The target was a transcriptional regulator of the AsnC family from Loktanella.

Target sequence: MTTCVFVQIRCTPGTTYDVADAIALREIHSELYSTSGDFDLLMKAYVPTDRDVGHFINESVAGIKGIERTLTTLTFKAF
Starting nanobody, the first template (both chains are numbered sequentially as shown): DVQLVESGGGLVQPGGSLRLSCAASESNFRYLTMAWYRQGPGEQRELVAVITFRGKIRYADSVKGRFTISRDNAKNMVYLLMSNLRPEDTAVYYCNRGRYGPWGQGTQVTVSS

Computed backbone of the complex, before any changes:
Amino acid sequence: MTTCVFVQIRCTPGTTYDVADAIALREIHSELYSTSGDFDLLMKAYVPTDRDVGHFINESVAGIKGIERTLTTLTFKAF
Amino acid sequence: DVQLVESGGGLVQPGGSLRLSCAASESNFRYLTMAWYRQGPGEQRELVAVITFRGKIRYADSVKGRFTISRDNAKNMVYLLMSNLRPEDTAVYYCNRGRYGPWGQGTQVTVSS
């Protein structure tokens, strides 16, 4: 069983598309968008319910160059 | 709403080749990462190849060197050229934007003498 999360990702300037490629090649996301504002990418992902969400996300993106910061938003119910 | 239609499967002898096609109806296809998956009898669905919108590619180790993924953004098509086919490549092949559903009907590839 999984839970849906949204992860905002801030990238080093000039690296956003390289980061997006790395995420896609690792098949981390169900959806991935470029965004405006303080973050550069928005990722929808599913995390196993028996795993720590923060640890799971950090492990998933480990080693991807260009990620400066992530902000994970948990979801509880889809309408 | 995106619809993906797989085609090109069939019966082929070991060592043979096939080219699978995936037709997408999505107008933003050129910005999508696309992938091929397969599921053999009694097995879990597995990644075969992924191609990002920038053309970066990754293959499963089991098919590296034998299969080639490509895309044609003008025609909204993704292809999988399969060469030197083996019986263990027998599976239903699916095209999708990632490992999450929903899944189409796929196209059957059977490698048998």

All structures and binding outcomes described here were computed by a structure prediction model; none was measured.

The first candidate carried R99->H. Predicted affinity after R99->H stood below that of the template. R99 lies in CDR3, where its side chain hydrogen-bonded to the backbone of target E27, in a loop. The model could not settle H99 into a reliable position, so its contacts are unknown. Histidine is shorter than arginine and mostly uncharged at neutral pH, which probably suited this acidic neighborhood less well. R99 was retained.

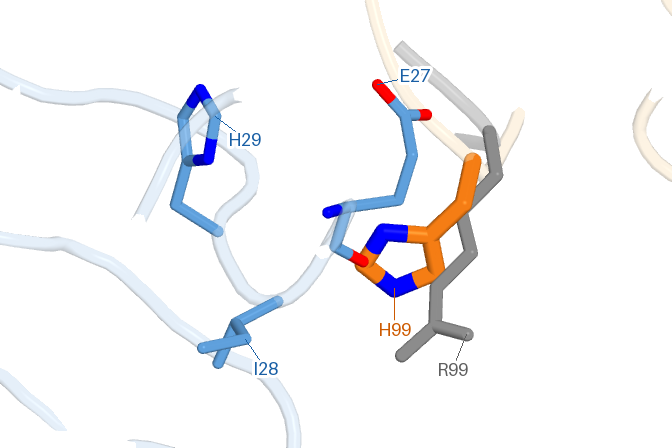
Close-up of R99->H, with the old side chain in gray, the new one in orange and target residues E27, I28 and H29 in blue. In every panel, a dashed line is a polar contact in that particular model; only those that persist from model to model count as bonds in the text.

The second candidate carried Y100->N. The predicted effect of Y100->N on binding was detrimental. Y100, also in CDR3, had packed against target H29, S30 and Y46, where a loop meets two strands. The placement of N100 was too uncertain to interpret. Asparagine is small and polar and has no aromatic ring, so it likely could not replace the tyrosine's broad packing. The template kept Y100.

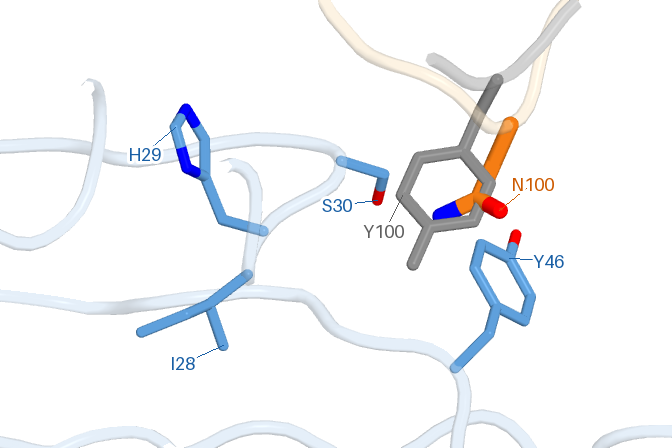
Close-up of Y100->N with target residues I28, H29, S30 and Y46.

The third candidate carried R54->Y. Introduced into the template, R54->Y produced a large predicted loss in binding to the target. In CDR2, R54 had formed salt bridges with target D18 and D21, packed on Y17 and D21, and hydrogen-bonded to the backbone of Y17, all on a helical stretch. Y54 was not placed with confidence. Tyrosine carries no positive charge, and losing that charge beside two aspartates is the likely reason. R54 stayed.

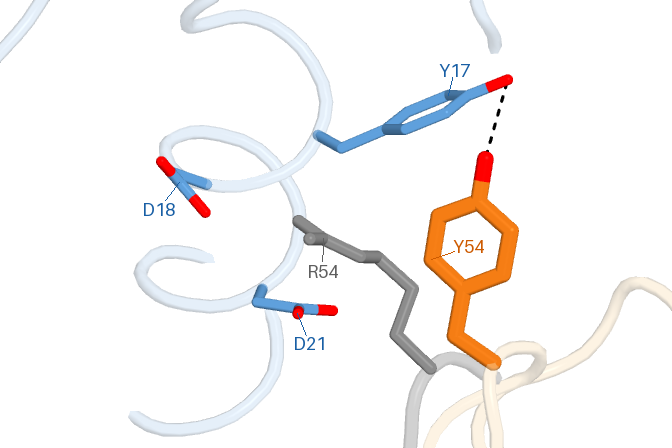
Close-up of R54->Y with target residues Y17, D18 and D21.

The next candidate carried R58->I. The way I see it, R58->I was a loss for predicted binding, and a large one. R58, in CDR2, had packed on target L25 and hydrogen-bonded to its backbone. No dependable position emerged for I58. Isoleucine can pack against a leucine, but its side chain cannot hydrogen-bond, which may account for the drop. The template was unchanged.

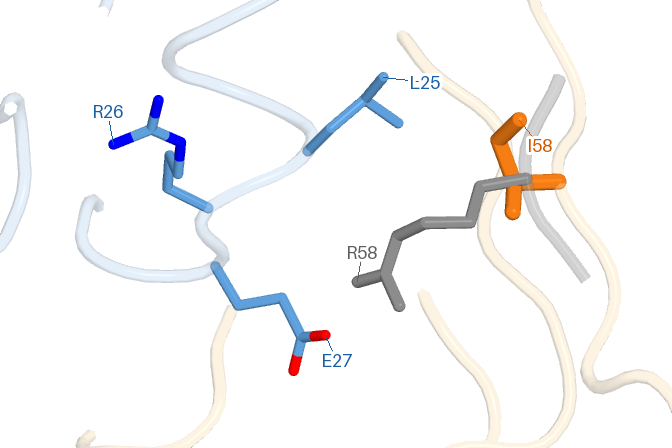
Close-up of R58->I with target residues L25, R26 and E27.

CDR3 was then revisited with Y100->F. Predicted affinity after Y100->F stood about level with that of the template. F100 still packed on target S30 and Y46, although the contact with H29 was no longer seen. Phenylalanine differs from tyrosine only by lacking the hydroxyl, so the aromatic ring probably mattered more here than that polar group. With no clear advantage, the mutation was not carried forward.

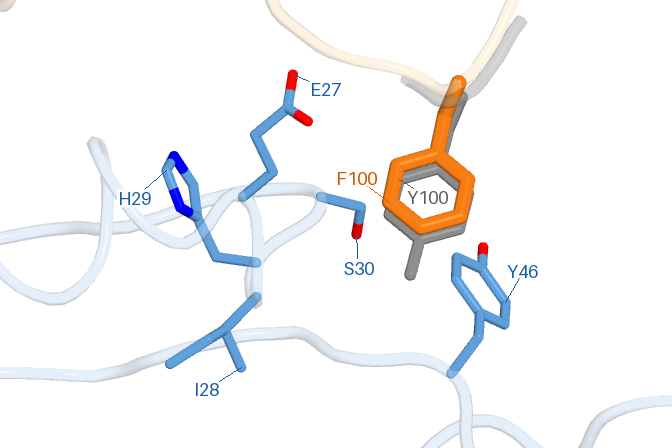
Close-up of Y100->F with target residues E27, I28, H29, S30 and Y46.

The next candidate carried V50->F. The predicted effect of V50->F on binding was detrimental. V50, in CDR2, had packed on target L25. The modelled position of F50 was unreliable, so the contacts do not show what went wrong. Phenylalanine is nonpolar like valine but much bulkier, and the site may not have accommodated the extra size. V50 remained in the template.

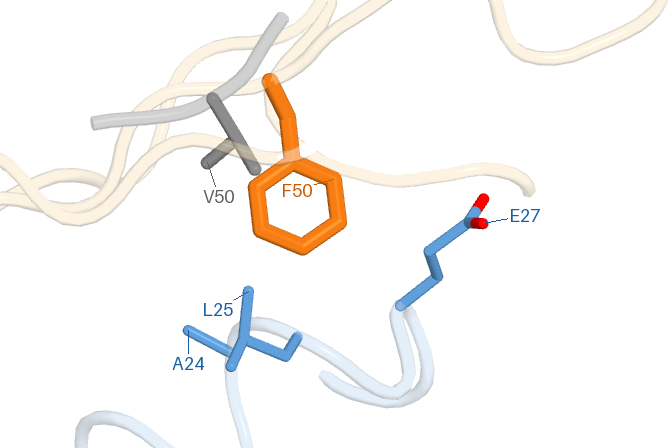
Close-up of V50->F with target residues A24, L25 and E27.

Another candidate carried R58->P. Introduced into the template, R58->P produced a predicted loss in binding to the target. The arginine's packing on target L25 and its hydrogen bond to the L25 backbone were again at stake, and P58 could not be located with confidence. Proline offers neither a charge nor a side-chain hydrogen bond, a plausible cause of the loss. R58 was kept.

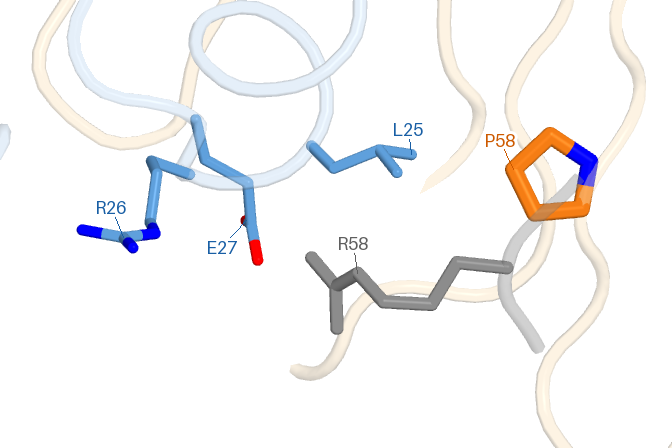
Close-up of R58->P with target residues L25, R26 and E27.

The same position was then given R58->W. The way I see it, R58->W was a loss for predicted binding. Tryptophan is large and could in principle have covered target L25, yet W58 had no trustworthy placement. It lacks arginine's positive charge, as isoleucine and proline do, so bulk alone was probably not enough here. The template still carried R58.

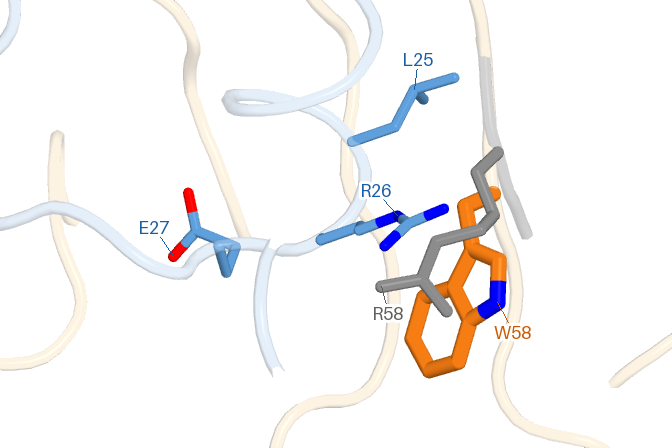
Close-up of R58->W with target residues L25, R26 and E27.

The next candidate carried R99->L. Predicted affinity after R99->L stood below that of the template. R99 had reached the backbone of target E27 with a hydrogen bond, and L99 was left without a clear position. Leucine is nonpolar and cannot form that bond through its side chain, which likely explains the result. R99 was retained.

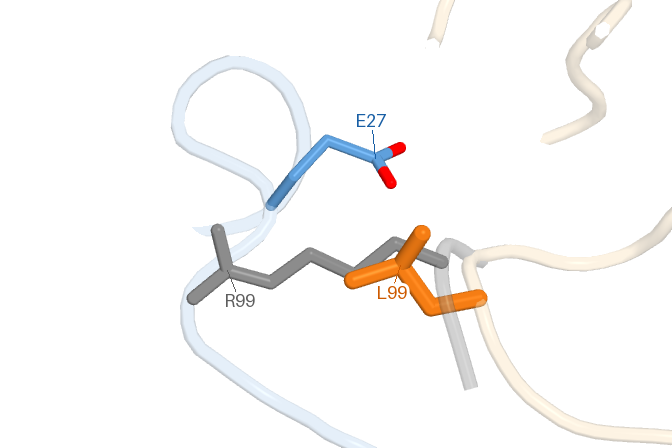
Close-up of R99->L with target residue E27.

The next candidate carried V50->L. The predicted effect of V50->L on binding was favorable, and the gain was large. L50 kept the packing on target L25 and added packing on E27. Nearby in CDR2, T52 now packed on target A24, and F53 on A20 and D21. There were costs: Y37 no longer packed on E27, and R54 lost its hydrogen bond to the Y17 backbone and its salt bridge with D21. Leucine's slightly larger nonpolar side chain probably filled the site better than valine's. V50->L was carried forward, giving a new template with L50.

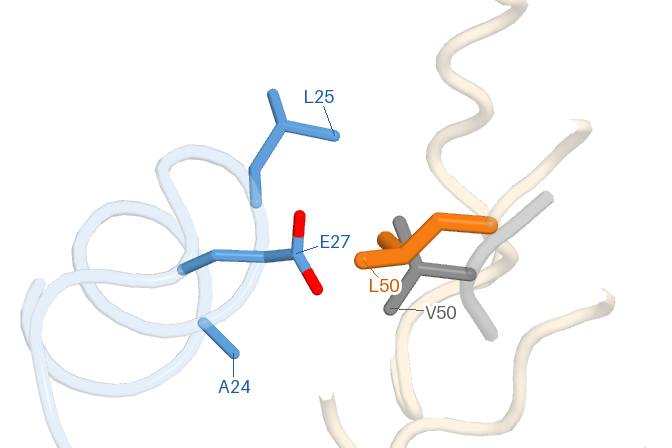
Close-up of V50->L with target residues A24, L25 and E27.

Onto this template came T33->M. Introduced into the template, T33->M produced a predicted gain in binding to the target. T33, in CDR1, had packed on target A24, and M33 did the same. The one listed change lay elsewhere: the backbone of F53 now hydrogen-bonded to target D21. Methionine is larger and more hydrophobic than threonine, which may have strengthened the packing on alanine, but the contacts only partly explain the gain. T33->M was carried forward, so the template now held M33 and L50.

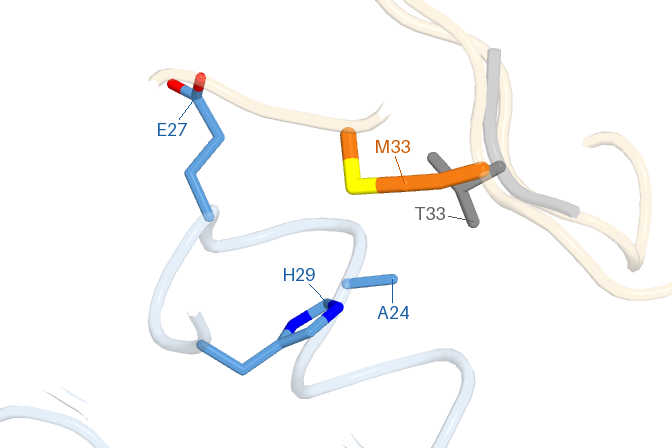
Close-up of T33->M with target residues A24, E27 and H29.

The next candidate carried F53->Y. The way I see it, F53->Y was a loss for predicted binding, and a large one. F53, in CDR2, had packed on target Y17, A20 and D21, with its backbone hydrogen-bonded to D21. Y53 packed on Y17 alone, and its side chain gained a hydrogen bond to the Y17 backbone. The added hydroxyl probably made this residue less suited to its nonpolar packing, and the new bond did not compensate. F53 stayed.

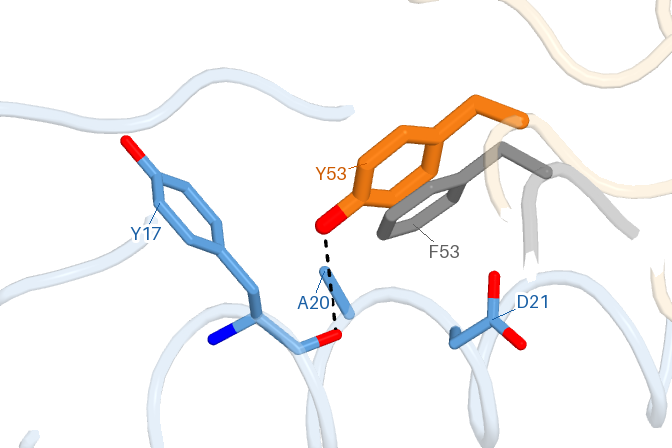
Close-up of F53->Y with target residues Y17, A20 and D21.

CDR3 was tested again with R99->K. Predicted affinity after R99->K stood about level with that of the template. K99 preserved the hydrogen bond to the backbone of target E27. Lysine, like arginine, is long and positively charged, which probably explains why so little changed. The mutation was not adopted, and R99 remained.

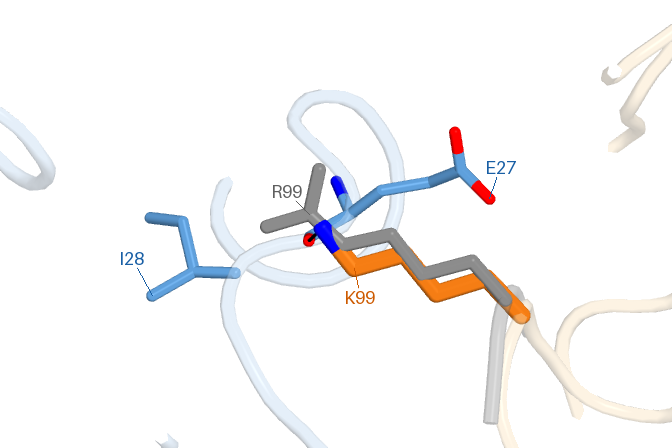
Close-up of R99->K with target residues E27 and I28.

The next candidate carried R54->S. The predicted effect of R54->S on binding was strongly detrimental. In this template, R54 held a salt bridge with target D18, packed on D21, and hydrogen-bonded to D21 through its backbone. S54 retained only a hydrogen bond to D21, and the backbone hydrogen bond from F53 to D21 also disappeared. Serine is short and uncharged, so it could not replace the salt bridge. R54 was kept.

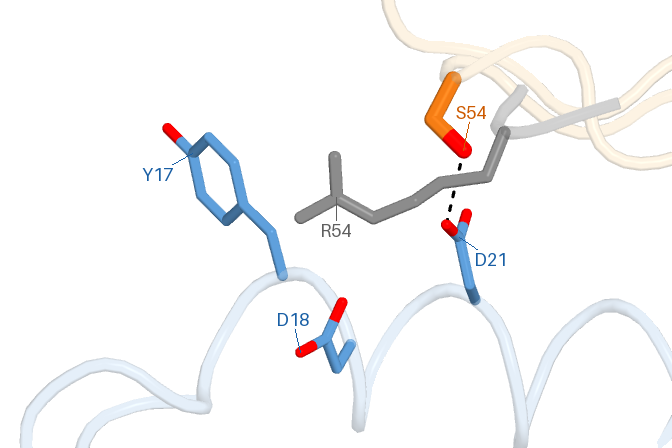
Close-up of R54->S with target residues Y17, D18 and D21.

The next candidate carried Y100->W. Introduced into the template, Y100->W produced almost no net change in predicted binding to the target. W100 packed on the same three target residues as Y100 had: H29, S30 and Y46. Both side chains are large and aromatic, which fits the similar result. Y100 remained in the template.

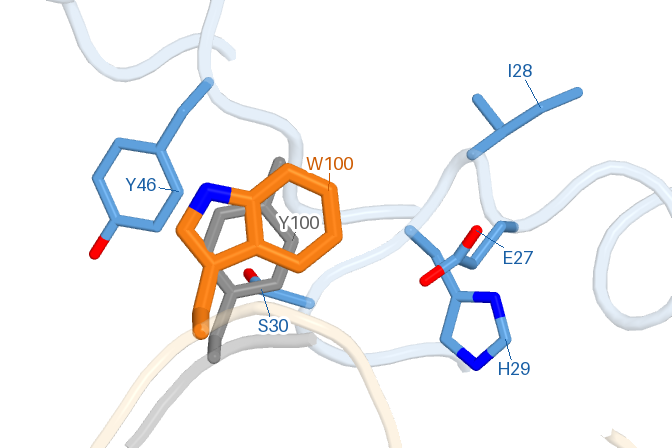
Close-up of Y100->W with target residues E27, I28, H29, S30 and Y46.

The next candidate carried T52->H. The way I see it, T52->H was a loss for predicted binding, and a large one. T52, in CDR2, had hydrogen-bonded to target D21 and packed on D21, A24 and L25. H52 was not confidently positioned, so its contacts cannot be described. Histidine is considerably larger than threonine and may have been too big for this site. T52 stayed.

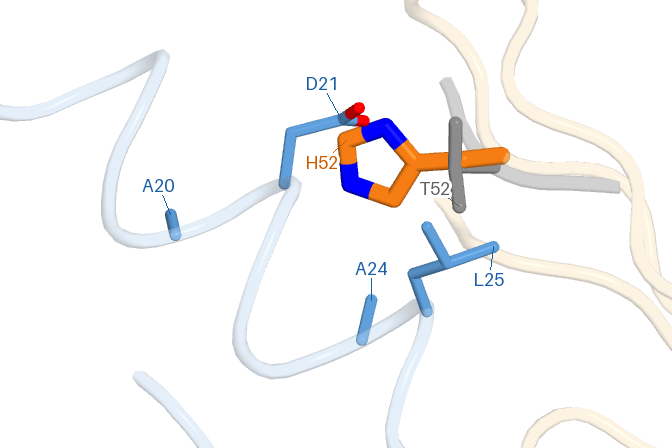
Close-up of T52->H, laid onto the template's pose, with target residues A20, D21, A24 and L25.

Position 53 was then given F53->S. Predicted affinity after F53->S stood far below that of the template. S53 made no lasting contact with the target, so the packing on Y17, A20 and D21 was gone, along with the backbone hydrogen bond to D21. Neighbors shifted: L50 packed on A24, while R54 packed on Y17 and formed a salt bridge with D21. These did not offset the loss, probably because serine is too small and polar to replace phenylalanine's packing. F53 was retained.

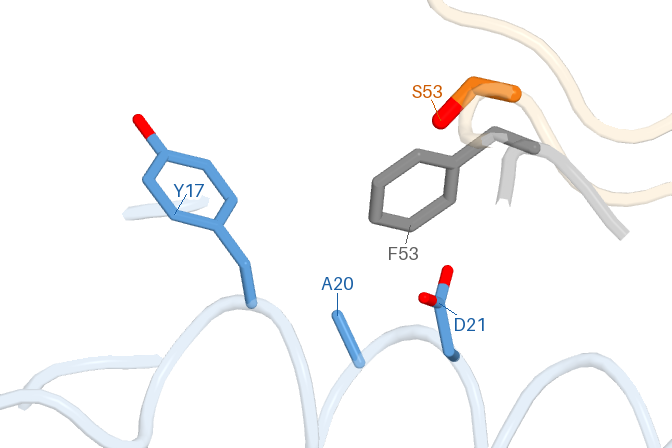
Close-up of F53->S with target residues Y17, A20 and D21.

The next candidate carried L50->V, restoring the original residue while M33 stayed in place. The predicted effect of L50->V on binding was detrimental. V50 still packed on target L25 but no longer on E27. F53 lost its packing on D21 and its backbone hydrogen bond there, and R54 lost its own backbone bond to D21. In return, M33 packed on H29, and R54 packed on Y17 and hydrogen-bonded to its backbone. Valine's smaller side chain likely left the site less well filled. L50 stayed.

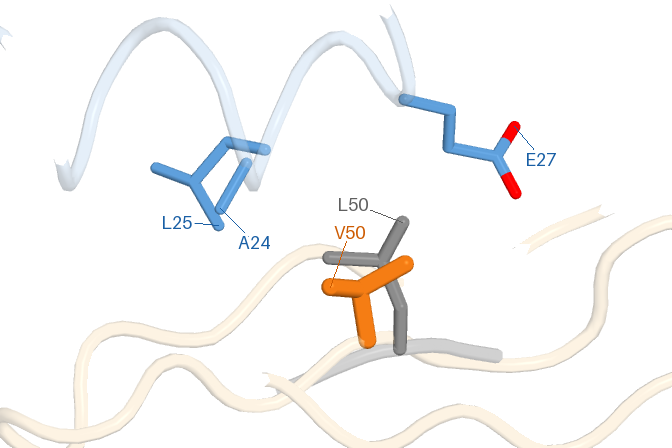
Close-up of L50->V with target residues A24, L25 and E27.

The next candidate carried R99->H, now alongside M33 and L50. Introduced into the template, R99->H produced a large predicted loss in binding to the target. H99 made only marginal contact with target E27, and L50 no longer packed on that residue. As before, histidine's shorter and mostly uncharged side chain is the probable reason. The template kept R99.

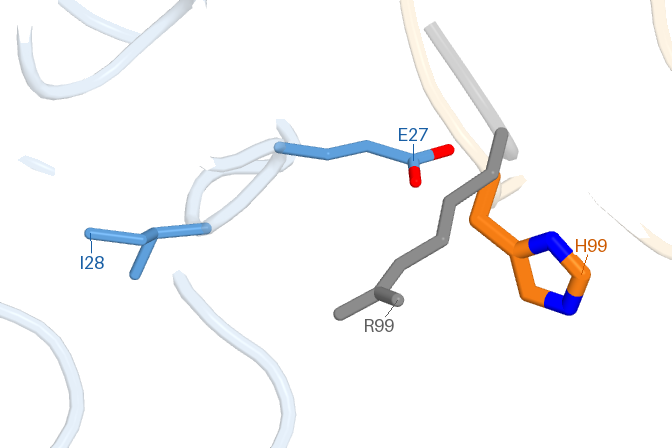
Close-up of R99->H with target residues E27 and I28.

The best design overall was therefore the template carrying T33->M/V50->L, predicted to bind far better than the starting nanobody. Its modelled interface was held with moderate confidence.

Final nanobody sequence: DVQLVESGGGLVQPGGSLRLSCAASESNFRYLMMAWYRQGPGEQRELVALITFRGKIRYADSVKGRFTISRDNAKNMVYLLMSNLRPEDTAVYYCNRGRYGPWGQGTQVTVSS

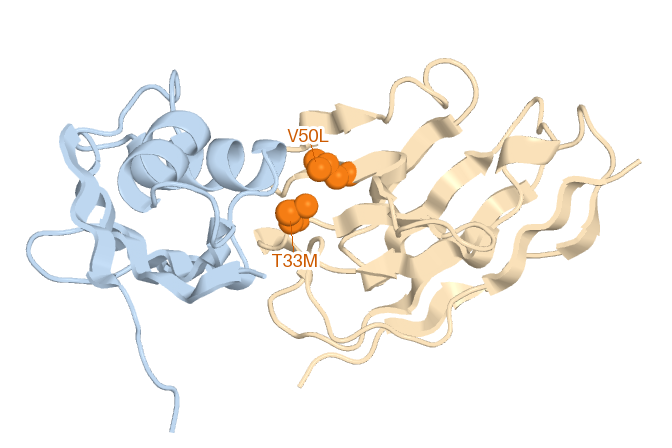
The whole final complex, with the target in pale blue, the binder in pale orange and the side chains that differ from the start as orange spheres.

For this target, the predictions favor a binder whose CDR2 combines nonpolar packing with positive charge. At binder position 50, leucine was preferred over both the smaller valine and the bulkier phenylalanine, against target L25 and E27. Position 53 called for phenylalanine, since a hydroxyl or a small polar residue there was costly. Position 54 needed arginine's positive charge near target D18 and D21. Position 58 also favored arginine, which in the final model bonded to the L25 backbone and formed a salt bridge with E27; isoleucine, proline and tryptophan all fell short. Threonine suited position 52, though only histidine was tried against it.

In CDR3, position 99 favored a long, positively charged side chain, arginine or lysine, near E27, and histidine or leucine is best avoided. Position 100 favored a large aromatic against H29, S30 and Y46, with tyrosine, phenylalanine and tryptophan nearly interchangeable and asparagine a poor choice. In CDR1, methionine at position 33 looked better than threonine beside A24, though the reason is less certain. Y37, L47 and K56 also touched the target in the final model, but none was varied, so their importance remains open.